# Mutating a nanobody against a Streptomyces DUF732 protein

The target is a DUF732 domain-containing protein from an unclassified Streptomyces.

Target sequence, possibly a single domain of the protein: MDKIREAAGLPPSPKPGARADYLAALNAIDVRIIKPNKEDQAVSRGLNQCGSIKRHPDDEAKLAELALDRFTVSTRLPEIATPDTGRRINTAVHEHLCPDF

Starting nanobody, numbered sequentially along the chain: QVQLVESGGGLVQAGGSLRLSCAASGSISSISAMGWYRQAPGKERELVAAISSDGGNTYYADSVKGRFTISRDNAKNTVYLQMNSLKPEDTAVYYCAAHDLFDEVDYWGQGTQVTVSS

Computed backbone of the complex, before any changes:
């Protein structure tokens, strides 16, 4: 059985506890980024952001903009919708969900 | 707990087409890839096609390249396998599978029979 994960171009599984660490990292940026009781949505959005990071590894400005849109920061939290916030979201995603990208 | 439900199998003449669907439900937020395996009588199960959860990466076995297309509808959490130019050797039970980012174990559907007659 190969290896739907490898065939799809995914990295090795993250460390144990990565889900919790990722959610904590998002909350550390701003507790409103994760909608109430929507932790699973935040995980799914993070997985999609991993794909963007893989496809655009050198375009930090584009990745920051994509993160602000994907996590609905631009619409829900305009006061923090800055490139720095996008960069911090990307760091949380990359470090905890897809560190090998 | 992830449930995968396949549909779209059946009997078709060589040269024909079928479209398989696999709907995912349950704890699916960390599903990072989905795909299709097949197993013909007396043969080992083989990976036919795979797609990443964001749709950005696809894989096809050499035996199906140019004839099969995998695609994903993220809103429905459903993966499709469009099977064109079918040959008798494509006859198999087709299984949907999904990989969870945090688990070492893949999830499997019950399978759907595809039979291609001459």
């Amino acid at each position: 059985m190969d290896k739907i994960r490898e065939a799809a171009g995914l990295p090795p599984s993250p460390k144990p506890g990565a889900r919790a660490d990722y959610l904590a990292a998002l909350n550390a940026i701003d507790v409103r980024i994760i909608k109430p009781n929507k932790e699973d949505q935040a995980v799914s959005r993070g997985l999609n952001q991993c794909g963007s990071i893989k496809r655009h590894p050198d375009d930090e400005a584009k990745l920051a903009e994509l993160a602000l849109d994907r996590f609905t920061v631009s619409t829900r939290l305009p006061e923090i919708a800055t490139p720095d916030t996008g960069r911090r979201i990307n760091t949380a995603v990359h470090e905890h969900l897809c560190p090998d990208f | 707990q992830v449930q995968l439900v396949e549909s779209g199998g059946g009997l078709v003449q060589a040269g024909g087409s079928l479209r398989l669907s696999c709907a995912a439900s349950g704890s699916i937020s960390s599903i990072s890839a989905m795909g299709w395996y097949r197993q013909a009588p007396g043969k080992e199960r083989e990976l036919v096609a795979a797609i990443s959860s964001d749709g950005g990466n696809t894989y096809y076995a050499d035996s199906v390249k140019g004839r099969f297309t995998i695609s994903r509808d993220n809103a429905k959490n459903t993966v499709y396998l469009q099977m064109n130019s079918l040959k008798p050797e494509d006859t198999a039970v087709y299984y949907c599978a999904a990989h969870d980012l945090f688990d070492e174990v893949d999830y499997w559907g019950q399978g759907t029979q595809v039979t291609v007659s001459s």

All structures and outcomes here are computed, and none has been confirmed by experiment.

## 1. S52N

S52N, in CDR2, is predicted to improve binding. The serine only grazes target A8, whereas the longer asparagine hydrogen-bonds to target N48. The binder's S53 and D54 also gain hydrogen bonds to N48, although its Y37 loses one to the target's D2 backbone. An amide can both donate and accept hydrogen bonds, which probably helps CDR2 gather around N48. This design becomes the parent.

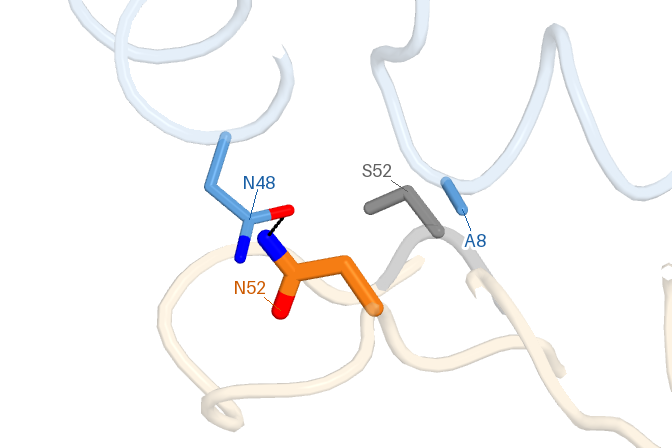
S52N near target A8 and N48, with the old side chain gray, the new one orange and target residues blue. In every panel, a dashed line is a polar contact in that particular model; the text counts only contacts that most of the models share.

## 2. F102L and D106E

With F102L and D106E together in CDR3, predicted binding is much weaker. In the parent, F102 rests against target D40, and D106 lies near the like charge of target D2. The mutant cannot be placed reliably on the target, so its contacts offer no explanation and neither mutation can be singled out. Both are dropped.

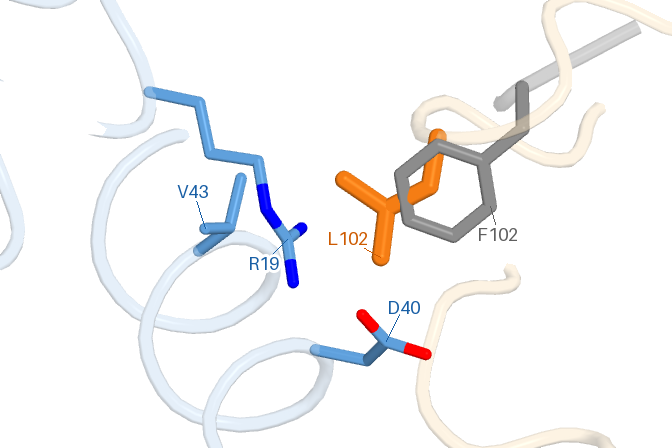
F102L, shown with target R19, D40 and V43.

## 3. S32D

S32D, in CDR1, is predicted to be damaging. The serine skims target L10, while the aspartate presses against it and forms a salt bridge with target R5. However, the binder loses its hydrogen bonds from H99 to R5 and from D54 to N48. Placing a charge beside a hydrophobic leucine may cost more than the salt bridge returns. S32 stays.

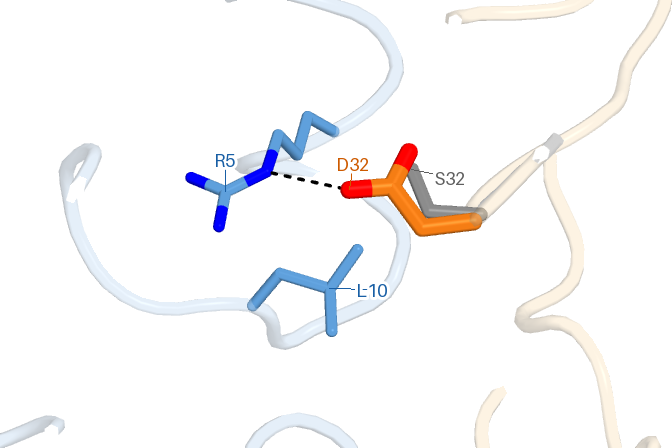
S32D beside target R5 and L10.

## 4. S53G

The CDR2 mutation S53G gives a poorer predicted binder. The parent's serine hydrogen-bonds to target N48. Glycine has no hydroxyl and makes a loop more flexible, either of which could matter, but the mutant's placement is too uncertain to tell. The parent is unchanged.

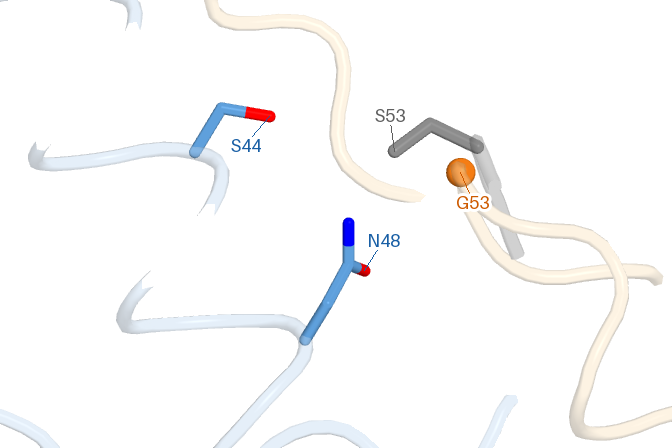
S53G with target S44 and N48.

## 5. S29D

S29D, in CDR1, is predicted to be advantageous. The serine has no consistent partner, but the aspartate forms a salt bridge with target K38 and lies against D40. The binder's S53 gains a hydrogen bond to target S44, and its L101 settles against D40 and V43.

The hydrogen bonds from binder D54 and H99 disappear, as they did with S32D, so their loss alone does not decide an outcome. Pairing an idle position with a lysine on a target loop is the likely benefit. D29 is carried forward.

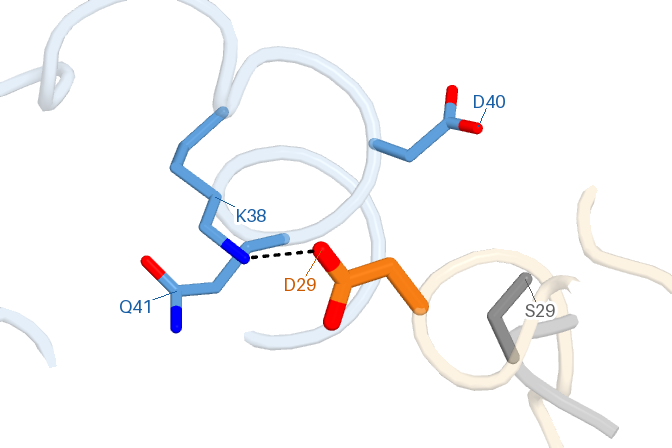
S29D among target K38, D40 and Q41.

## 6. L101Y and D106E

Combining L101Y and D106E in CDR3 yields a better predicted binder. The leucine lies along the target helix at D40, V43, S44 and L47, with a backbone hydrogen bond to R5. The tyrosine keeps L47, contacts R5, P11, P12 and P14, and hydrogen-bonds to the P12 backbone. Position 106 goes from brushing target I4 to having no regular partner, while binder E104 gains contact with P14.

Aromatic rings often sit well against prolines, which makes tyrosine a plausible contributor, though this design does not separate the mutations. Both enter the parent.

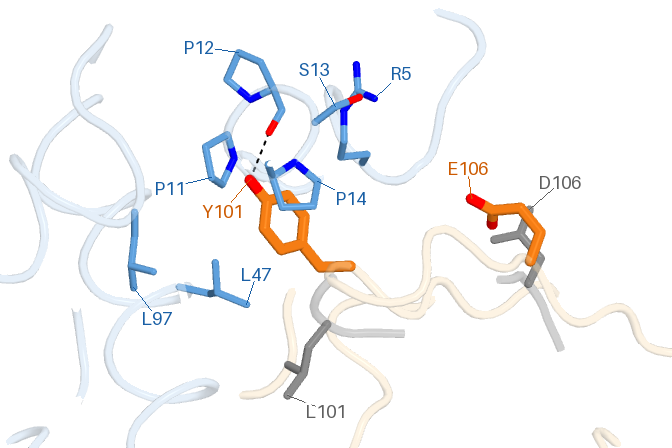
L101Y and D106E, with target R5, the P11 to P14 stretch, L47 and L97.

## 7. N52T and F102W

Predicted binding is stronger with N52T in CDR2 and F102W in CDR3. Position 52 trades its hydrogen bond to target N48 for contact with L10, a suitable neighbor for threonine's methyl group. N48 now bonds to the backbones of binder S32, S53 and D54. At position 102, phenylalanine touches target P14, R19 and V43, whereas tryptophan lies against R19 and D40, offering a broad ring to the arginine.

Some contacts are lost, including the bond from binder S53 to target S44. Either mutation could account for the net gain, and both are kept.

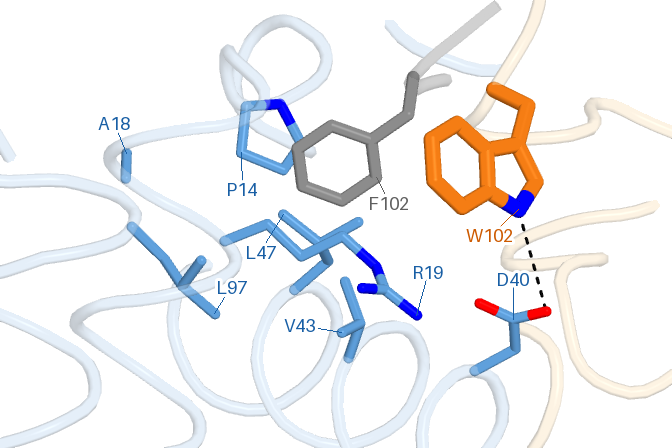
F102W with target residues including P14, R19, D40 and V43.

## 8. D29E and Y101F

The pair D29E and Y101F is predicted to impair binding severely. D29 bridges to target K38 and contacts D40, Q41 and S44, but the longer glutamate only grazes D40. Y101, which in the current parent hydrogen-bonds to target R19 and D40, loses those bonds on becoming phenylalanine, though the ring still meets P14 and L47. Binder S32 and S53 also let go of target N48.

Retaining a charge or a ring evidently need not preserve its contacts. The damage cannot be assigned to one mutation, and neither is adopted.

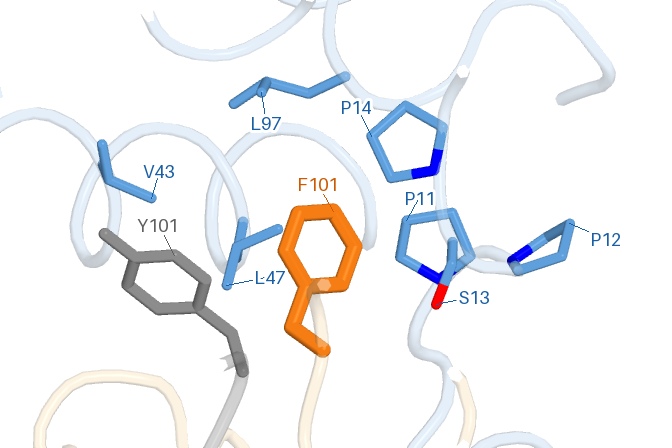
Y101F beside the target's P11 to P14 stretch, V43 and L47.

## 9. S32D

Made in the current parent, S32D gives a far poorer predicted binder. The aspartate keeps serine's backbone hydrogen bond to target N48, again forms a salt bridge with R5, and contacts L10 and L47. Meanwhile, binder Y101 loses its hold on target P14 and R19. A carboxylate between leucines is probably hard to accommodate and may disturb CDR3. Serine is retained.

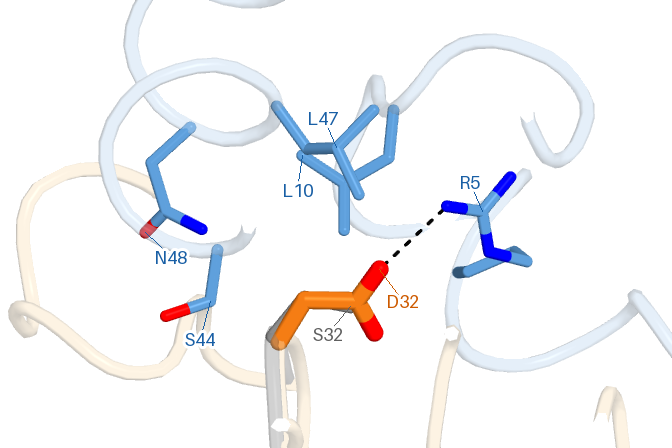
S32D surrounded by target R5, L10, S44, L47 and N48.

## 10. T52S

T52S is predicted to impair binding. Removing the methyl group exchanges contact with target L10 for a hydrogen bond to N48. Binder N57 also switches its hydrogen bond from the target's A8 backbone to R55. These exchanges do not clearly explain the decline, and the parent keeps T52.

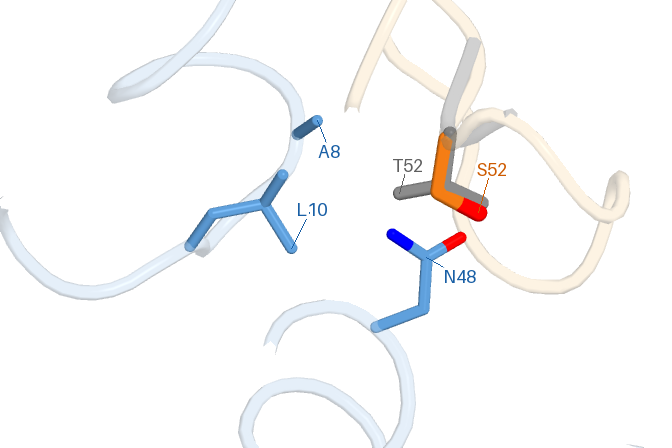
T52S near target A8, L10 and N48.

## 11. D54L

For D54L, in CDR2, predicted binding is much weaker. The aspartate rests against target N48, bonds to it through the backbone and forms a salt bridge with R70. No dependable arrangement emerges for the mutant. A branched, wholly nonpolar side chain may fit this polar patch badly, but that remains an inference. The mutation is discarded.

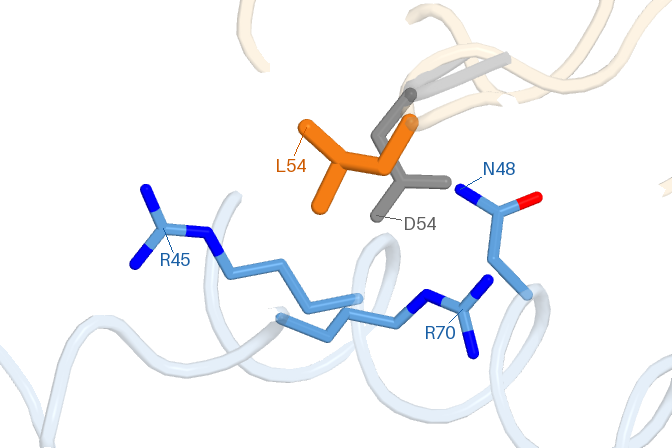
D54L with target R45, N48 and R70.

## 12. G56E

G56E, also in CDR2, is predicted to be highly damaging. Glycine lightly touches target R55, and glutamate merely brushes R70, forming no salt bridge with either arginine. Binder Y101 loses its hydrogen bond to target R19. The contacts explain little, although the loop may need a backbone shape that glycine adopts most easily. G56 remains.

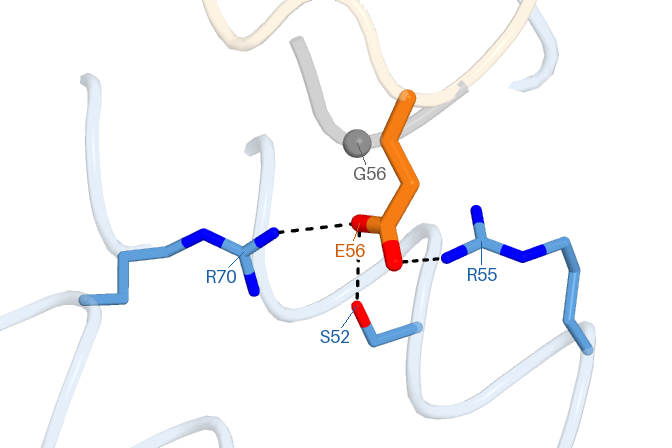
G56E near target S52, R55 and R70.

## 13. Y101L

Reverting with Y101L makes a much poorer predicted binder. Leucine still contacts target D40, V43 and L47, but it gives up P14 and the hydrogen bonds to R19 and D40. Its backbone bonds to target R5 instead of S13. In CDR1, D29 loses contact with target D40 and Q41, and S32 loses its bond to N48.

This single mutation shows that the predictions prefer tyrosine to leucine in this parent, perhaps because it supports the placement of both loops. Y101 stays.

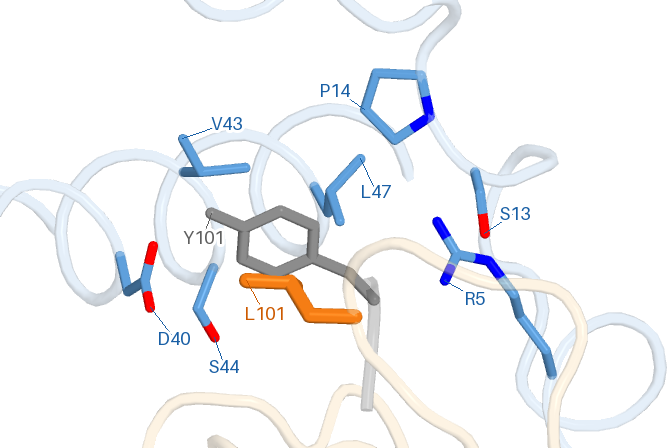
Y101L with target R5, S13, P14, D40, V43, S44 and L47.

## 14. T52G and Y101M

Together, T52G and Y101M are predicted to be tolerated, with little change. Glycine loses target L10 and just skims N48. Methionine lacks tyrosine's hydrogen bonds to target R19 and D40, but preserves the backbone bond to S13 and lies along D40, V43, S44 and L47. CDR2 rearranges: S53 and D54 lose backbone bonds to target N48, while S53 bonds to S44 and N57 to the N48 backbone.

Neither threonine's methyl nor tyrosine's hydroxyl therefore seems indispensable, though the mutations may compensate for each other. The parent is not replaced.

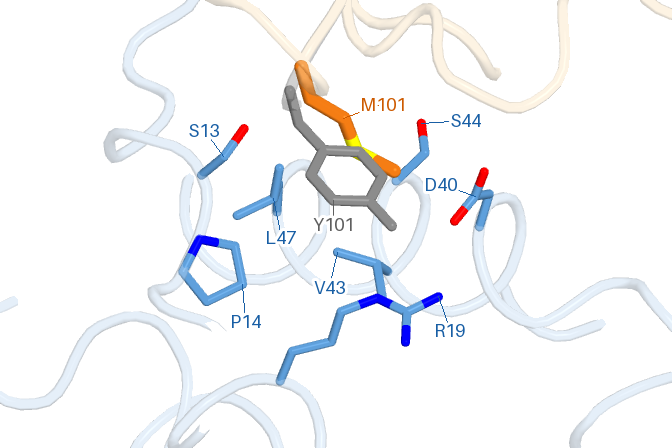
Y101M among target S13, P14, R19, D40, V43, S44 and L47.

## 15. S32N

S32N is predicted to impair binding greatly. Asparagine preserves the backbone hydrogen bond to target N48 and adds contact with L10 and S44, while binder Y37 gains target M1. No lost contact accounts for the result. Since neutral asparagine fares poorly just as aspartate does, a larger polar group seems to be the problem, rather than charge alone. S32 is kept.

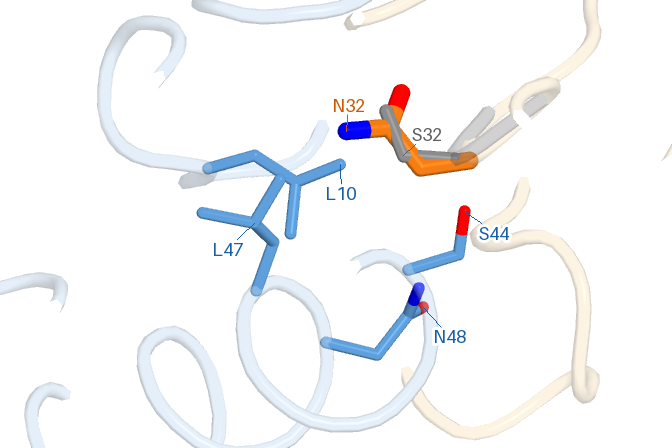
S32N beside target L10, S44, L47 and N48.

## 16. D54Y

With D54Y, predicted binding is stronger. Tyrosine gives up the salt bridge to target R70 but spreads across Q41, S44, R45, N48 and R70, with backbone hydrogen bonds to N48 and R70. Binder S53 loses a hydrogen bond to N48.

The salt bridge is thus replaceable, and its loss alone cannot explain D54L. A flat ring with a polar tip probably suits these arginine and amide side chains better than leucine does. This design becomes the parent.

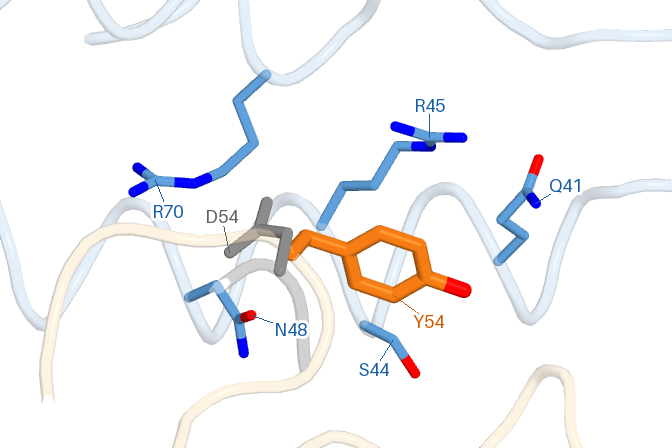
D54Y against target Q41, S44, R45, N48 and R70.

## 17. I31Y and H99Q

I31Y in CDR1 and H99Q in CDR3 together produce a far poorer predicted binder. Isoleucine only grazes target S44, whereas tyrosine hydrogen-bonds to D40 and covers V43, S44 and L47. Glutamine keeps histidine's contact with target R5, adding I4 and a bond to the R5 backbone.

However, binder D29 loses its salt bridge to target K38, and S32 loses its bond to N48. The new tyrosine occupies a surface that Y101 uses in the parent, so crowding is possible, but neither mutation is tested alone. Both are dropped.

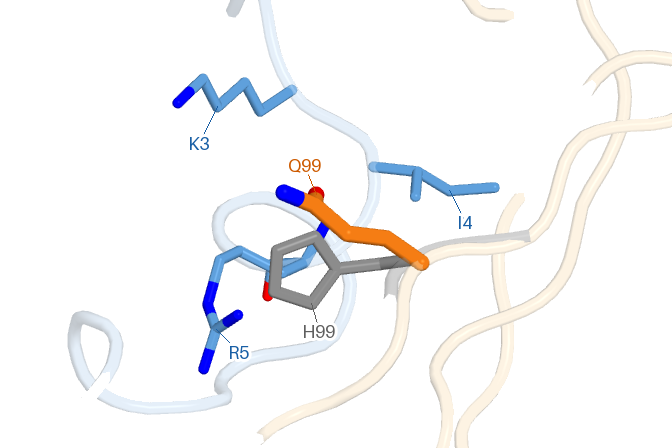
H99Q near target K3, I4 and R5, with the old binder superimposed on the new pose.

## 18. N57L

N57L, in CDR2, is predicted to be strongly damaging. Asparagine hydrogen-bonds to the target's A8 backbone and rests against R55. Leucine keeps R55 and adds G51, but its side chain cannot hydrogen-bond. Binder S53 also loses its backbone bond to target N48, and E106 loses target I4. The position probably needs a polar group, so N57 stays.

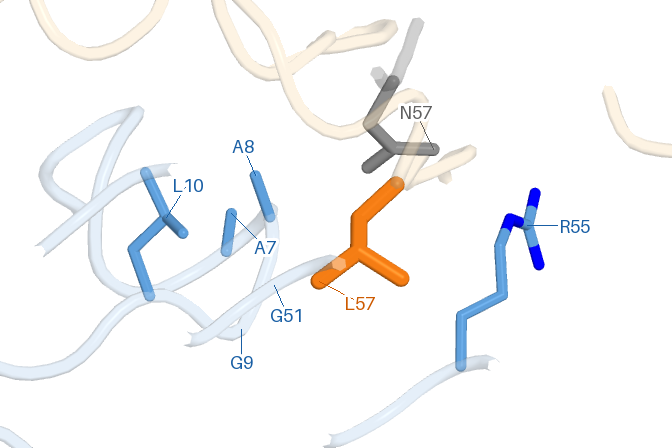
N57L beside target A7 to L10, G51 and R55.

## What the predictions favor

The best design overall is design 16, which carries S29D, S52T, D54Y, L101Y, F102W and D106E. Its predicted binding is much stronger than that of the starting nanobody, and its interface is modelled with confidence.

Final sequence: QVQLVESGGGLVQAGGSLRLSCAASGSIDSISAMGWYRQAPGKERELVAAITSYGGNTYYADSVKGRFTISRDNAKNTVYLQMNSLKPEDTAVYYCAAHDYWDEVEYWGQGTQVTVSS

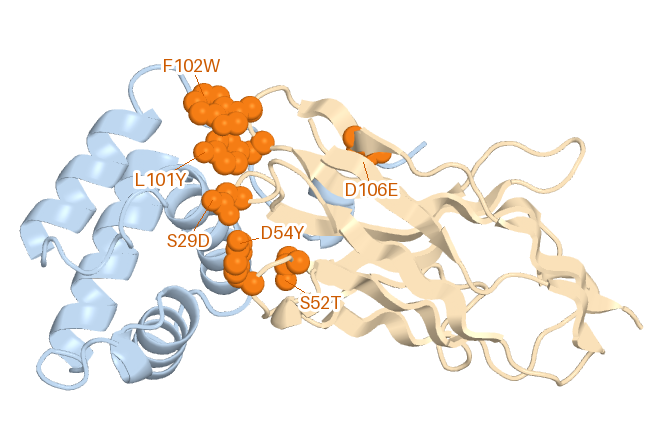
The whole final complex, with the target pale blue, the binder pale orange and side chains that differ from the start as orange spheres.

The predictions favor a binder that grips the target helix running from D40 through N48. In CDR1, this means a short acid at 29 to meet target K38 and a small serine at 32. In CDR2, they favor threonine over serine at 52, serine at 53, tyrosine at 54, glycine at 56 and asparagine at 57. The backbones of binder residues 32, 53 and 54 converge on target N48, while Y54 covers the polar surface extending to target R70.

In CDR3, they favor tyrosine at 101 against target D40, V43 and L47, with methionine tolerated alongside T52G. The final design also places W102 against target R19 and D40, and E106 at target I4, though neither mutation's contribution is isolated. Binder H99 and E104 engage target R5, and framework residues Y37, R45 and L47 hold the target's N-terminus around M1 and I4.

The predictions disfavor larger polar residues at 32, glycine at 53, glutamate at 56, and leucine at 54, 57 or 101. Added contacts, even salt bridges, are no guarantee of stronger predicted binding, especially when they displace contacts that the neighboring loops already make.